Interviewer: The target is methionine aminopeptidase from Saccharolobus solfataricus: MTEDELNKLLLAGKIAAKARDEVSLDVKASAKVLDICEEVESIIIENKAFPSFPCNISINSEAAHYSPTINDEKRIPEGAVVKLDLGAHIDGFISDTAITISLDSRYQRLLDASKTALEAAITNFKAGLSIGEIGRVIEKVIRAQGYKPIRNLGGHLIRRYELHAGVFIPNVYERGLGVIQSDSVYAIEPFATDGGGEVVEGKSITIYSLKNPNIKGLSSRENELIDFIYTRFNYLPFSERWLKEFSTNVDELRNNIKNLVKKGALRGYPILIEIKKGVVSQFEHTVIVKGDSIIVSTKSL

The starting nanobody, numbered sequentially, is: QVQLVESGGGVVQPGRSLRLSCAASGFTFSYYDMGWYRQAPGKQRELVASITSSGGSTNYADSVKGRFTISRDNSKNTMYLQMNSLKPEDTAVYYCAAGRYYEWGLSYDYWGQGTQVTVSS

Folding the sequences together gives this model.
């Protein structure tokens, strides 16, 4: 990891933290989810970075993978528990962070469980430690508060233009996952719930990424869309909201995306929902491991 | 060391049934979503069926819906595929796989060696 690469990671982290902390103040009952996520994404762009993925805003039993659609009218309910998940990148050097906001004080202890688990995980995070021991730390904190960690969802290794680079950071103890590497970047994201501790896929798909740009048998228009996606987003996730410059016909755009997912050129990310419809809390930081040091790139300013 | 070992493959006539098993070791089986994949000669590997870590939700490829049933027994660290009304088109090597959701999708991290299923007259 060069100094230039480290500086880009640190700056992307500062920008994501700024967007998170400023926009979280606007998470209120009746606010449109579209307005919240556009504000996040605008702050990132105004600060000379790009969103590393579409702003996620997940409510109550929704754990992850909802981003507003074009002209989305969804509003935050009274008493909602809201996960705001966002990230920034500079030349593919990524930050990833999330915060949970509860509009219902009865859920504060649930939020504290995931937040304290994140703090404990970071305190223990070091090169050479078994990755599964991070899961043990997270699990212990969450269960001590009377909640369950989500066992089939977790954090990940990050590389340039790769949000998920093949290493899982668990929320539960697990052996055989290898050790934390120096000169590496990880997302640590404890999920706590008062439900069953497992996510399943819902039906809504609002987030996509490029999977295989070389699929044969695509129309000229479909190939143009793939080129547009690759040029603008590389392999990073995107929202239909970011494709308006390609096509002003929303129905046509949606049909093209749907066909490209079906043909294997794009991957869709269905919404993830707690299996028993329990309420979910998530907190997330990006950490950089450099030598014997840990840097939390997404720490509040 | 993680191991996924498939068994129950063989040669059968069209219309008959087979039951595949996948025995898992070296990891906490109940934490993983599981899937059966198959690959016919000269073709891409395809998802046949998947099941969540608790067994609470299943998914099937259109080509096998109504004929195949995926299940798991977390107390025995074993996943199953009951394959009924087998057709010549079901001829393939069948693989079991284990995975979890990263923030950005389900990823199958562990794979078995496969078991051959041949459906022929």
């Amino acid at each position: 990891m060069t100094e230039d690469e480290l500086n880009k990671l640190l700056l992307a982290g500062k920008i994501a933290a700024k967007a998170r902390d400023e926009v979280s103040l606007d998470v209120k009952a009746s606010a449109k989810v579209l307005d919240i996520c556009e504000e996040v994404e605008s702050i990132i762009i105004e600060n000379k970075a790009f969103p590393s993925f579409p702003c996620n805003i997940s409510i109550n039993s929704e754990a992850a993978h909802y981003s507003p659609t074009i002209n989305d009218e969804k509003r935050i309910p009274e008493g909602a528990v809201v996960k705001l998940d966002l990230g920034a990148h500079i030349d593919g050097f990524i930050s990833d962070t999330a915060i949970t906001i509860s509009l219902d004080s009865r859920y504060q202890r649930l939020l504290d469980a995931s937040k304290t688990a994140l703090e404990a995980a970071i305190t223990n995070f070091k090169a050479g430690l078994s990755i599964g021991e991070i899961g043990r730390v997270i699990e212990k904190v969450i269960r001590a508060q009377g909640y369950k960690p989500i066992r089939n969802l977790g954090g990940h290794l990050i590389r340039r233009y790769e949000l998920h680079a093949g290493v899982f950071i668990p929320n539960v103890y697990e052996r055989g996952l290898g050790v934390i590497q120096s000169d590496s970047v990880y997302a640590i994201e404890p999920f706590a719930t008062d439900g069953g501790g497992e996510v399943v896929e819902g039906k809504s798909i609002t987030i996509y990424s490029l999977k295989n740009p070389n699929i044969k048998g695509l129309s000229s228009r479909e190939n143009e869309l793939i080129d547009f996606i690759y040029t603008r987003f590389n392999y990073l996730p995107f929202s239909e909201r970011w494709l308006k410059e390609f096509s002003t016909n929303v129905d046509e755009l949606r049909n093209n995306i749907k066909n490209l997912v079906k043909k294997g050129a794009l991957r869709g990310y269905p919404i993830l929902i707690e299996i028993k419809k329990g309420v979910v809390s998530q907190f997330e930081h990006t950490v950089i491991v450099k030598g014997d040091s840990i840097i939390v790139s997404t720490k509040s300013l | 060391q993680v191991q996924l070992v498939e068994s129950g493959g063989g040669v059968v006539q069209p219309g008959r049934s087979l039951r595949l098993s996948c025995a898992a070791s070296g990891f906490t089986f109940s934490y993983y979503d599981m899937g059966w994949y198959r690959q016919a000669p000269g073709k891409q590997r395809e998802l046949v069926a998947s099941i969540t870590s608790s067994g609470g939700s299943t998914n099937y490829a259109d080509s096998v819906k109504g004929r195949f049933t995926i299940s798991r027994d977390n107390s025995k660290n074993t996943m199953y595929l009951q394959m009924n009304s087998l057709k010549p088109e079901d001829t393939a090597v069948y693989y079991c796989a284990a995975g979890r959701y990263y923030e950005w999708g389900l990823s199958y991290d562990y794979w078995g060696q496969g078991t051959q299923v041949t459906v022929s007259s």

Designer: All structures and binding effects here are computed, not measured.

Interviewer: What does T52S+S57T do in the binder's CDR2?

Designer: The predicted effect is neutral, so neither stays. Ser52 preserves threonine's hydrogen bond to target Glu198, and Thr57 leans more fully on target Val200. Binder Glu103 loses its backbone bond to target Gly154.

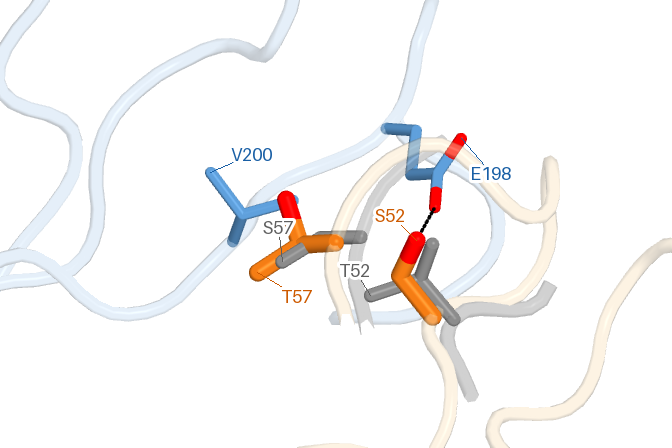
T52S+S57T beside target Glu198 and Val200, with old side chains gray, new ones orange and target residues blue. These views use one predicted model apiece and draw its polar contacts as dashes; some don't hold up in repeat predictions, and the text doesn't count them.

Interviewer: And T52S+E103D, reaching into CDR3?

Designer: Again neutral in prediction. Binder Glu103 hydrogen-bonds to target His65, Gly154 and His156, but crowds the acidic Asp85, Asp96, Glu189 and Glu284. The shorter aspartate gives up the bonds and escapes the like charges, changes that may cancel.

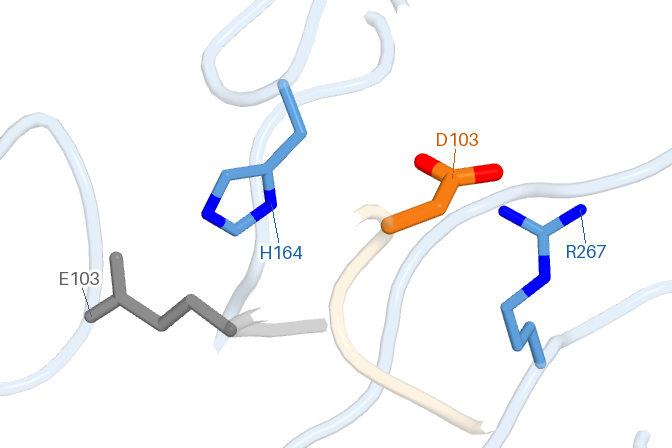
E103D with target His164 and Arg267, the old binder overlaid on the new pose.

Interviewer: How about D33N+T52S?

Designer: No appreciable change is predicted. In CDR1, Asn33's amide maintains the hydrogen bond to target Asn152, while Ser52 now only grazes target Glu198.

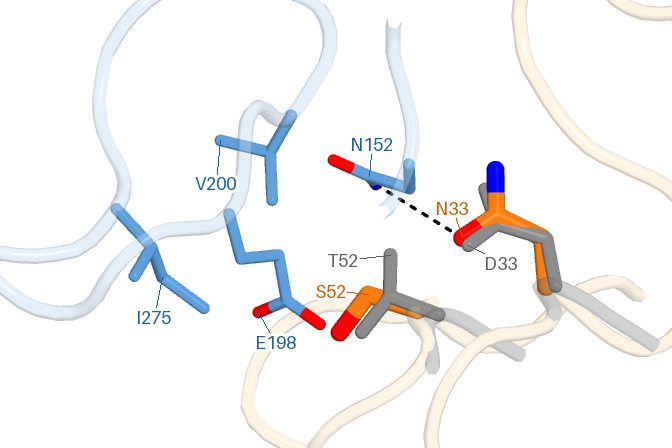
D33N+T52S near target Asn152, Glu198 and Val200.

Interviewer: What comes of T52S+Y102F?

Designer: A slightly positive predicted effect makes this the best design so far. Without the hydroxyl, CDR3's Phe102 still meets target His164 and Phe168, but trades Gly166 and Val167 for His156. Ser52 lacks the bond to target Glu198. Since T52S also appears in neutral mutants, the ring change may be what helps.

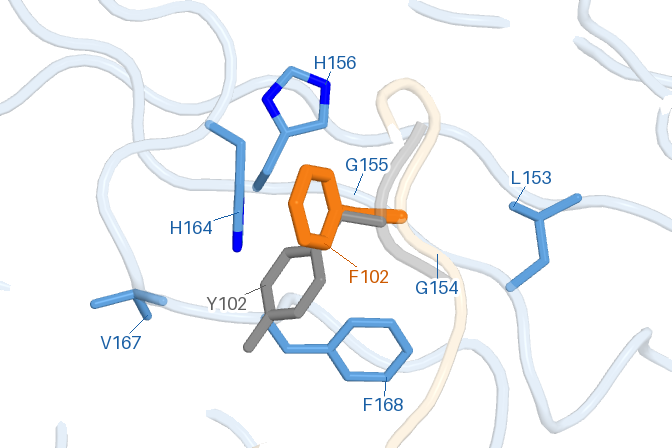
Y102F among target His156, His164 and Phe168.

Interviewer: From there, F102Y+Y108F?

Designer: The predicted effect is neutral, and neither is kept. Tyr102 hydrogen-bonds to target Gly166's backbone, but binder Tyr101 loses contact with target Leu153 and Val199. Neither ring at binder position 108 steadily touches the target.

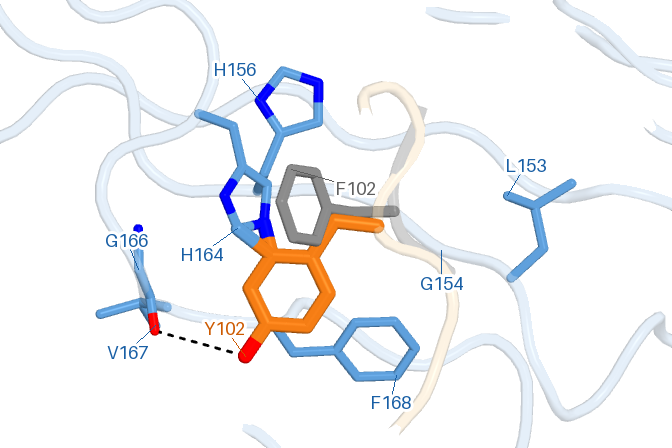
F102Y beside target His164, Gly166 and Phe168.

Interviewer: And G56Y+F102Y?

Designer: The predicted effect is negative. Tyr102 behaves as in the previous mutant, so suspicion falls on CDR2's Tyr56. It rests against target Ile275, which glycine only brushes, but the loop may need glycine's flexibility.

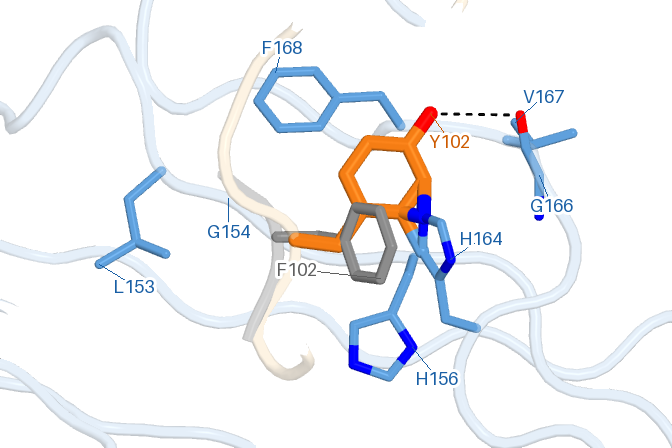
F102Y with target His156, His164 and Gly166.

Interviewer: What about S30N+F102Y?

Designer: Slightly positive in prediction, so both carry forward. CDR1's Asn30 retains serine's backbone bond to target Arg151. Tyr102 reaches target Gly166 and Val167 while holding on to His156, possibly a fuller fit, though neither substitution is isolated.

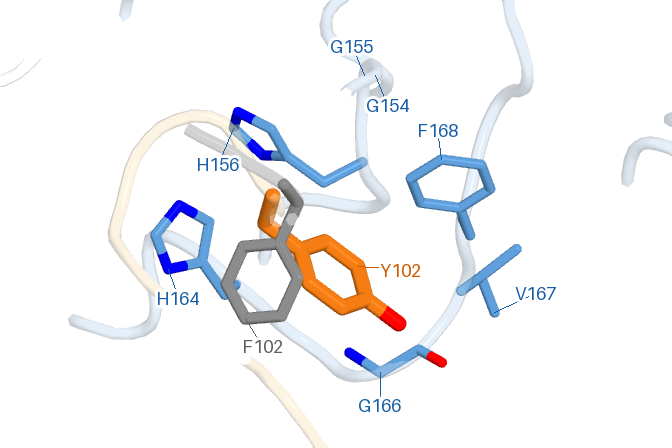
F102Y amid target His156, Gly166 and Val167.

Interviewer: How does N30S+S57R fare?

Designer: Its predicted effect is positive, and the best design so far now carries T52S+S57R. The restored Ser30 keeps that backbone bond, Arg57 lies against target Val200 as serine did, and binder Arg100 gains a bond to target Arg151's backbone. Positive charge near target Glu201 might help, although no salt bridge appears there.

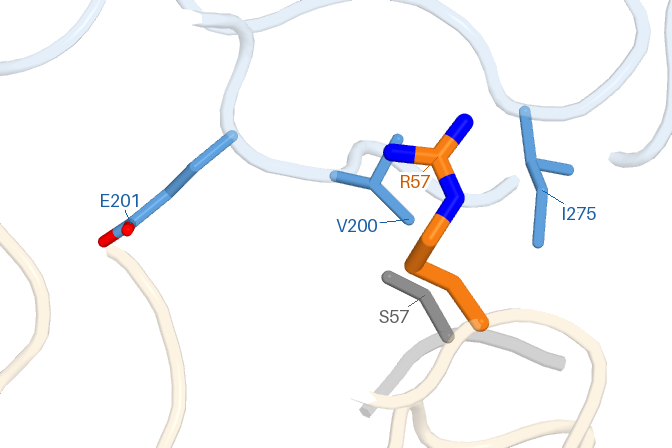
S57R near target Val200, Glu201 and Ile275.

Interviewer: Then Y31F+R57S?

Designer: The prediction is negative. CDR1's Phe31 keeps target Arg151 and Val172 and adds Glu174, but binder Tyr32 stops resting on that glutamate, and binder Ser53 loses its backbone bond to target Glu198. Ser57 still touches target Val200. Either substitution could be responsible.

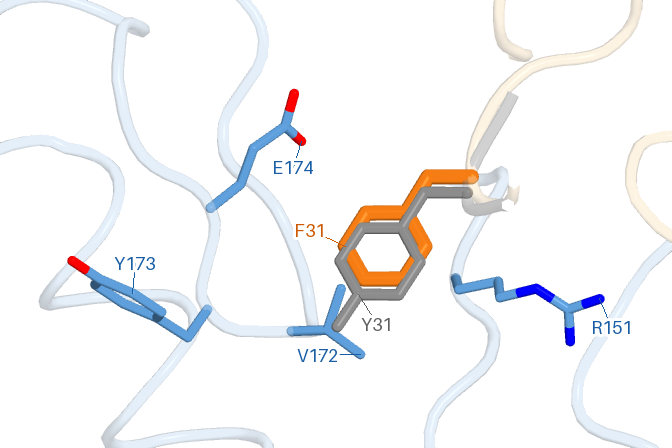
Y31F beside target Arg151, Val172 and Glu174.

Interviewer: What does R57S+E103H give?

Designer: A negative predicted effect. His103 removes the like-charge crowding and hydrogen-bonds to target Asp85 and Glu189. However, binder Ser53, Arg100 and Trp104 lose contacts with target Glu198, Arg151 and Ile207, respectively. Those losses, or removing Arg57, may outweigh the relief.

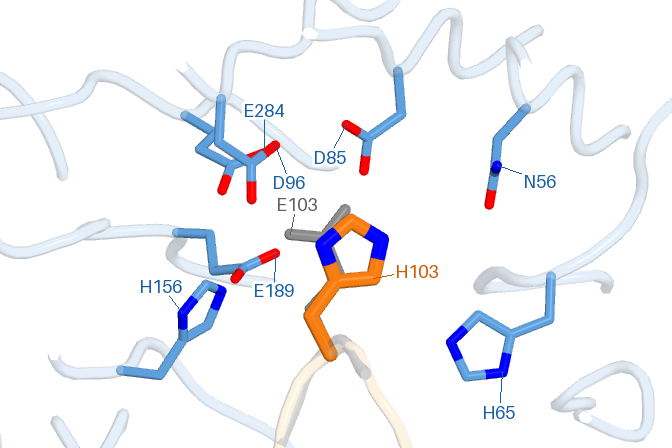
E103H facing target Asp85, Asp96 and Glu189.

Interviewer: And R57S+S107D?

Designer: Negative in prediction too. CDR3's Ser107 has no steady partner, whereas Asp107 hydrogen-bonds to target His164 and forms a salt bridge with target Arg267. That apparently fails to offset losing Arg57 and binder Arg100's bond to target Arg151.

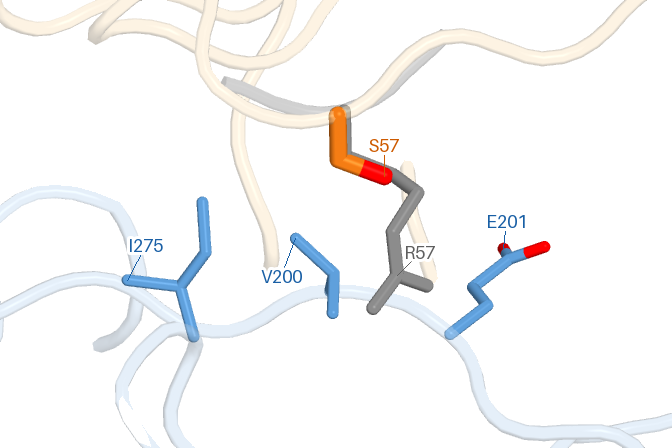
R57S beside target Val200 and Glu201.

Interviewer: What happens with S50R+R57S?

Designer: The predicted effect is neutral, so the best design so far stands. In CDR2, Arg50 forms a salt bridge with target Glu201, where serine has no steady contact. One arginine may compensate for the other near this acid.

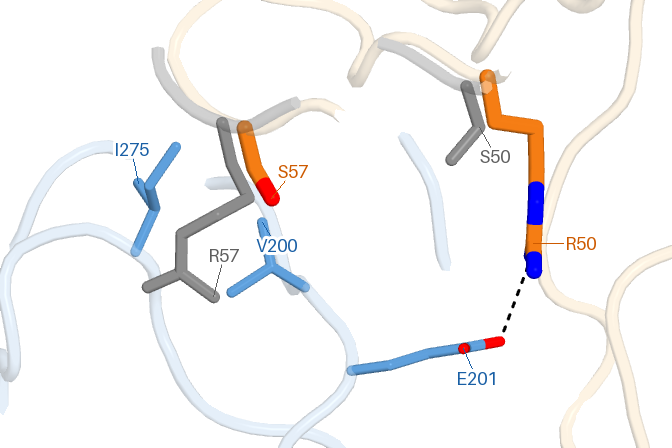
S50R+R57S near target Val200 and Glu201.

Interviewer: And with R57S+S107E?

Designer: Essentially no predicted change. Glu107 pairs with target Arg267, perhaps offsetting Arg57's removal, while binder Trp104 loses target Tyr269. The contacts don't explain why glutamate fares better than aspartate.

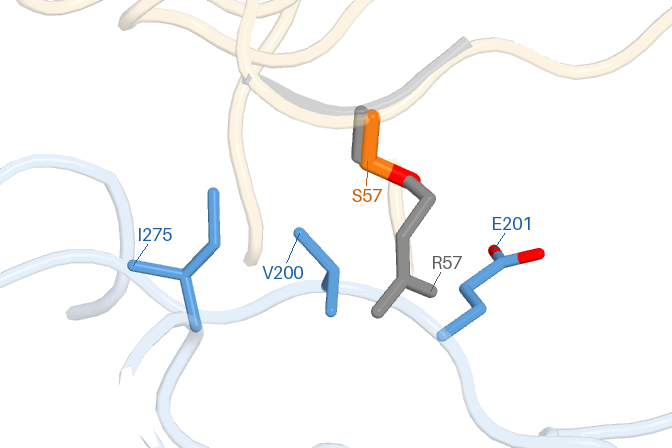
R57S with target Val200, Glu201 and Ile275.

Interviewer: What about S53G+R57S+E103K+S107D?

Designer: The predicted effect is positive, and all four carry forward. Where glutamate faced like charges, Lys103 forms salt bridges with target Asp85, Asp96 and Glu284. In CDR2, Gly53 sheds serine's side-chain bonds to target Arg151 and Glu198 but keeps the backbone bond to Glu198. Asp107 bonds to target His164. Since R57S+S107D alone is negative, the charge reversal is the likeliest cause, though S53G may contribute.

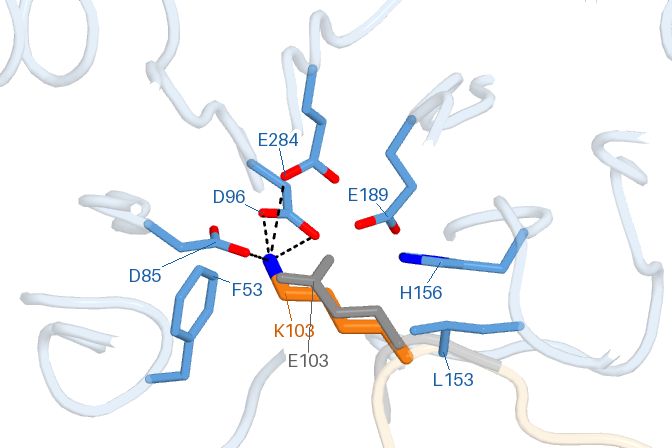
E103K among target Asp85, Asp96, Glu189 and Glu284.

Interviewer: How does D33N+W104F+D107S compare?

Designer: It is slightly positive in prediction and becomes the best design so far. CDR3's smaller Phe104 keeps tryptophan's largely hydrophobic contacts, adding target Asn56 and a backbone bond to target His65. Asn33 still bonds to target Asn152 without placing a negative charge near target Glu198. Ser107 gives up target His164. Ring fit and reduced repulsion could both matter.

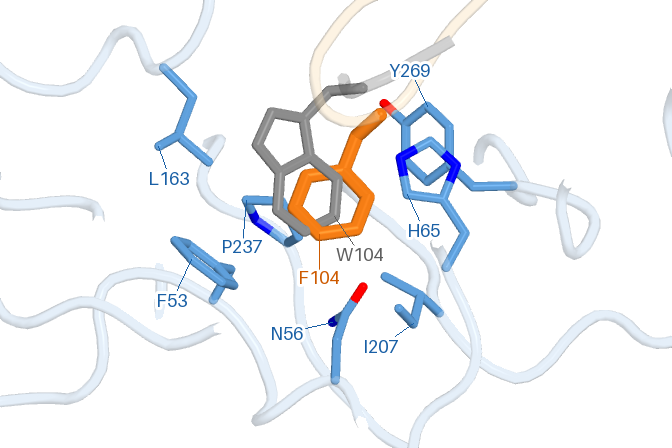
W104F surrounded by target Phe53, Asn56, His65 and Tyr269.

Interviewer: And R100Y+Y102F+G105I, all in CDR3?

Designer: The predicted effect is strongly negative. Tyr100 still touches target Asn152 and Phe168 but cannot make arginine's salt bridge to Glu174. Phe102 adds target Val167 and Phe168, and Ile105 meets target His164, yet binder Asn33 and Tyr101 lose contacts with target Asn152. The missing charge, or bulk replacing a flexible glycine, may unsettle the loop.

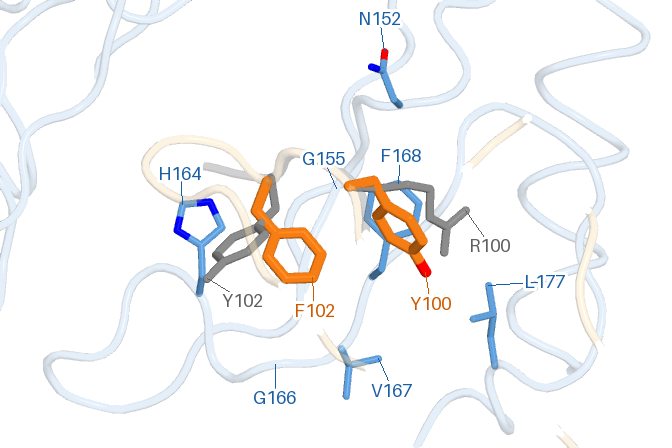
R100Y+Y102F near target Asn152, His164 and Phe168.

Interviewer: What does S57Y+Y102H do?

Designer: Its predicted effect is negative. Tyr57 adds a hydrogen bond to target Glu201's backbone, and His102 adds one to target His164. But binder Tyr101 loses target Leu153 and its backbone bond to target Gly154, which may matter more.

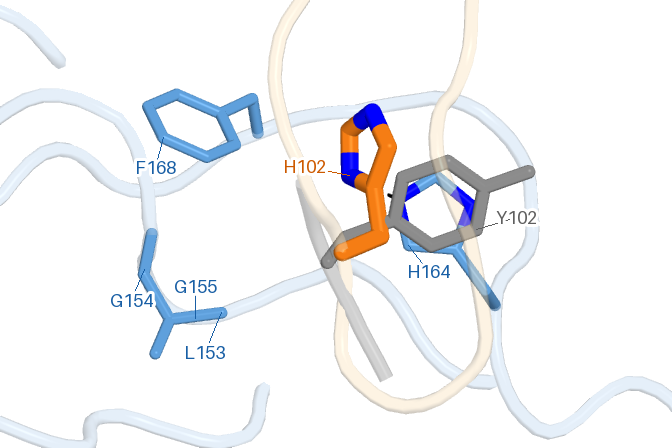
Y102H beside target Gly154, His164 and Phe168.

Interviewer: Which design is best overall?

Designer: The one carrying D33N+T52S+S53G+E103K+W104F. Its predicted effect against the start is strongly positive, with moderate confidence in the modelled interface. Its sequence is: QVQLVESGGGVVQPGRSLRLSCAASGFTFSYYNMGWYRQAPGKQRELVASISGSGGSTNYADSVKGRFTISRDNSKNTMYLQMNSLKPEDTAVYYCAAGRYYKFGLSYDYWGQGTQVTVSS

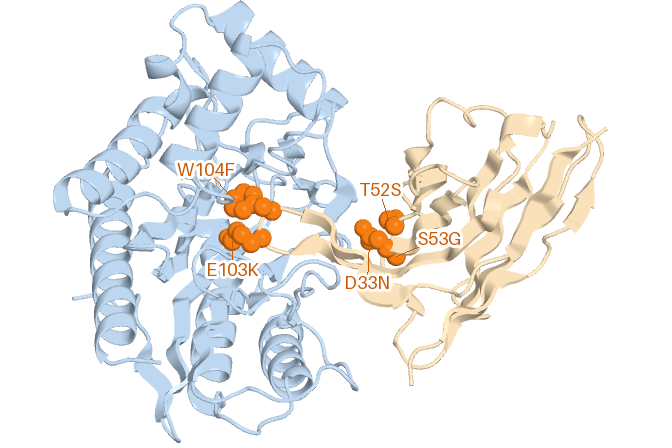
The final complex, target pale blue and binder pale orange, with side chains differing from the start as orange spheres.

Interviewer: What does this target want from a binder?

Designer: The predictions favor a CDR3 that matches charge and supplies aromatic rings. That means lysine at 103 for the target's acidic pocket, arginine at 100 for target Glu174, and phenylalanine at 104 among target Phe53, Leu163, Ile207, Pro237 and Tyr269. Binder Tyr101, never substituted, pairs its backbone with target Asn152 and Gly154, while 102 accepts tyrosine or phenylalanine against target His164.

Around that core, they favor the binder's tyrosines at 31 and 32, neutral asparagine at 33, and small residues at 52 to 54 beside target Glu198. Arginine at 57 seems helpful but dispensable. They argue against an acid at 103, bulk at the binder's glycines 56 and 105, and new contacts gained at the expense of Arg100 or Tyr101, though these lessons come from combined substitutions.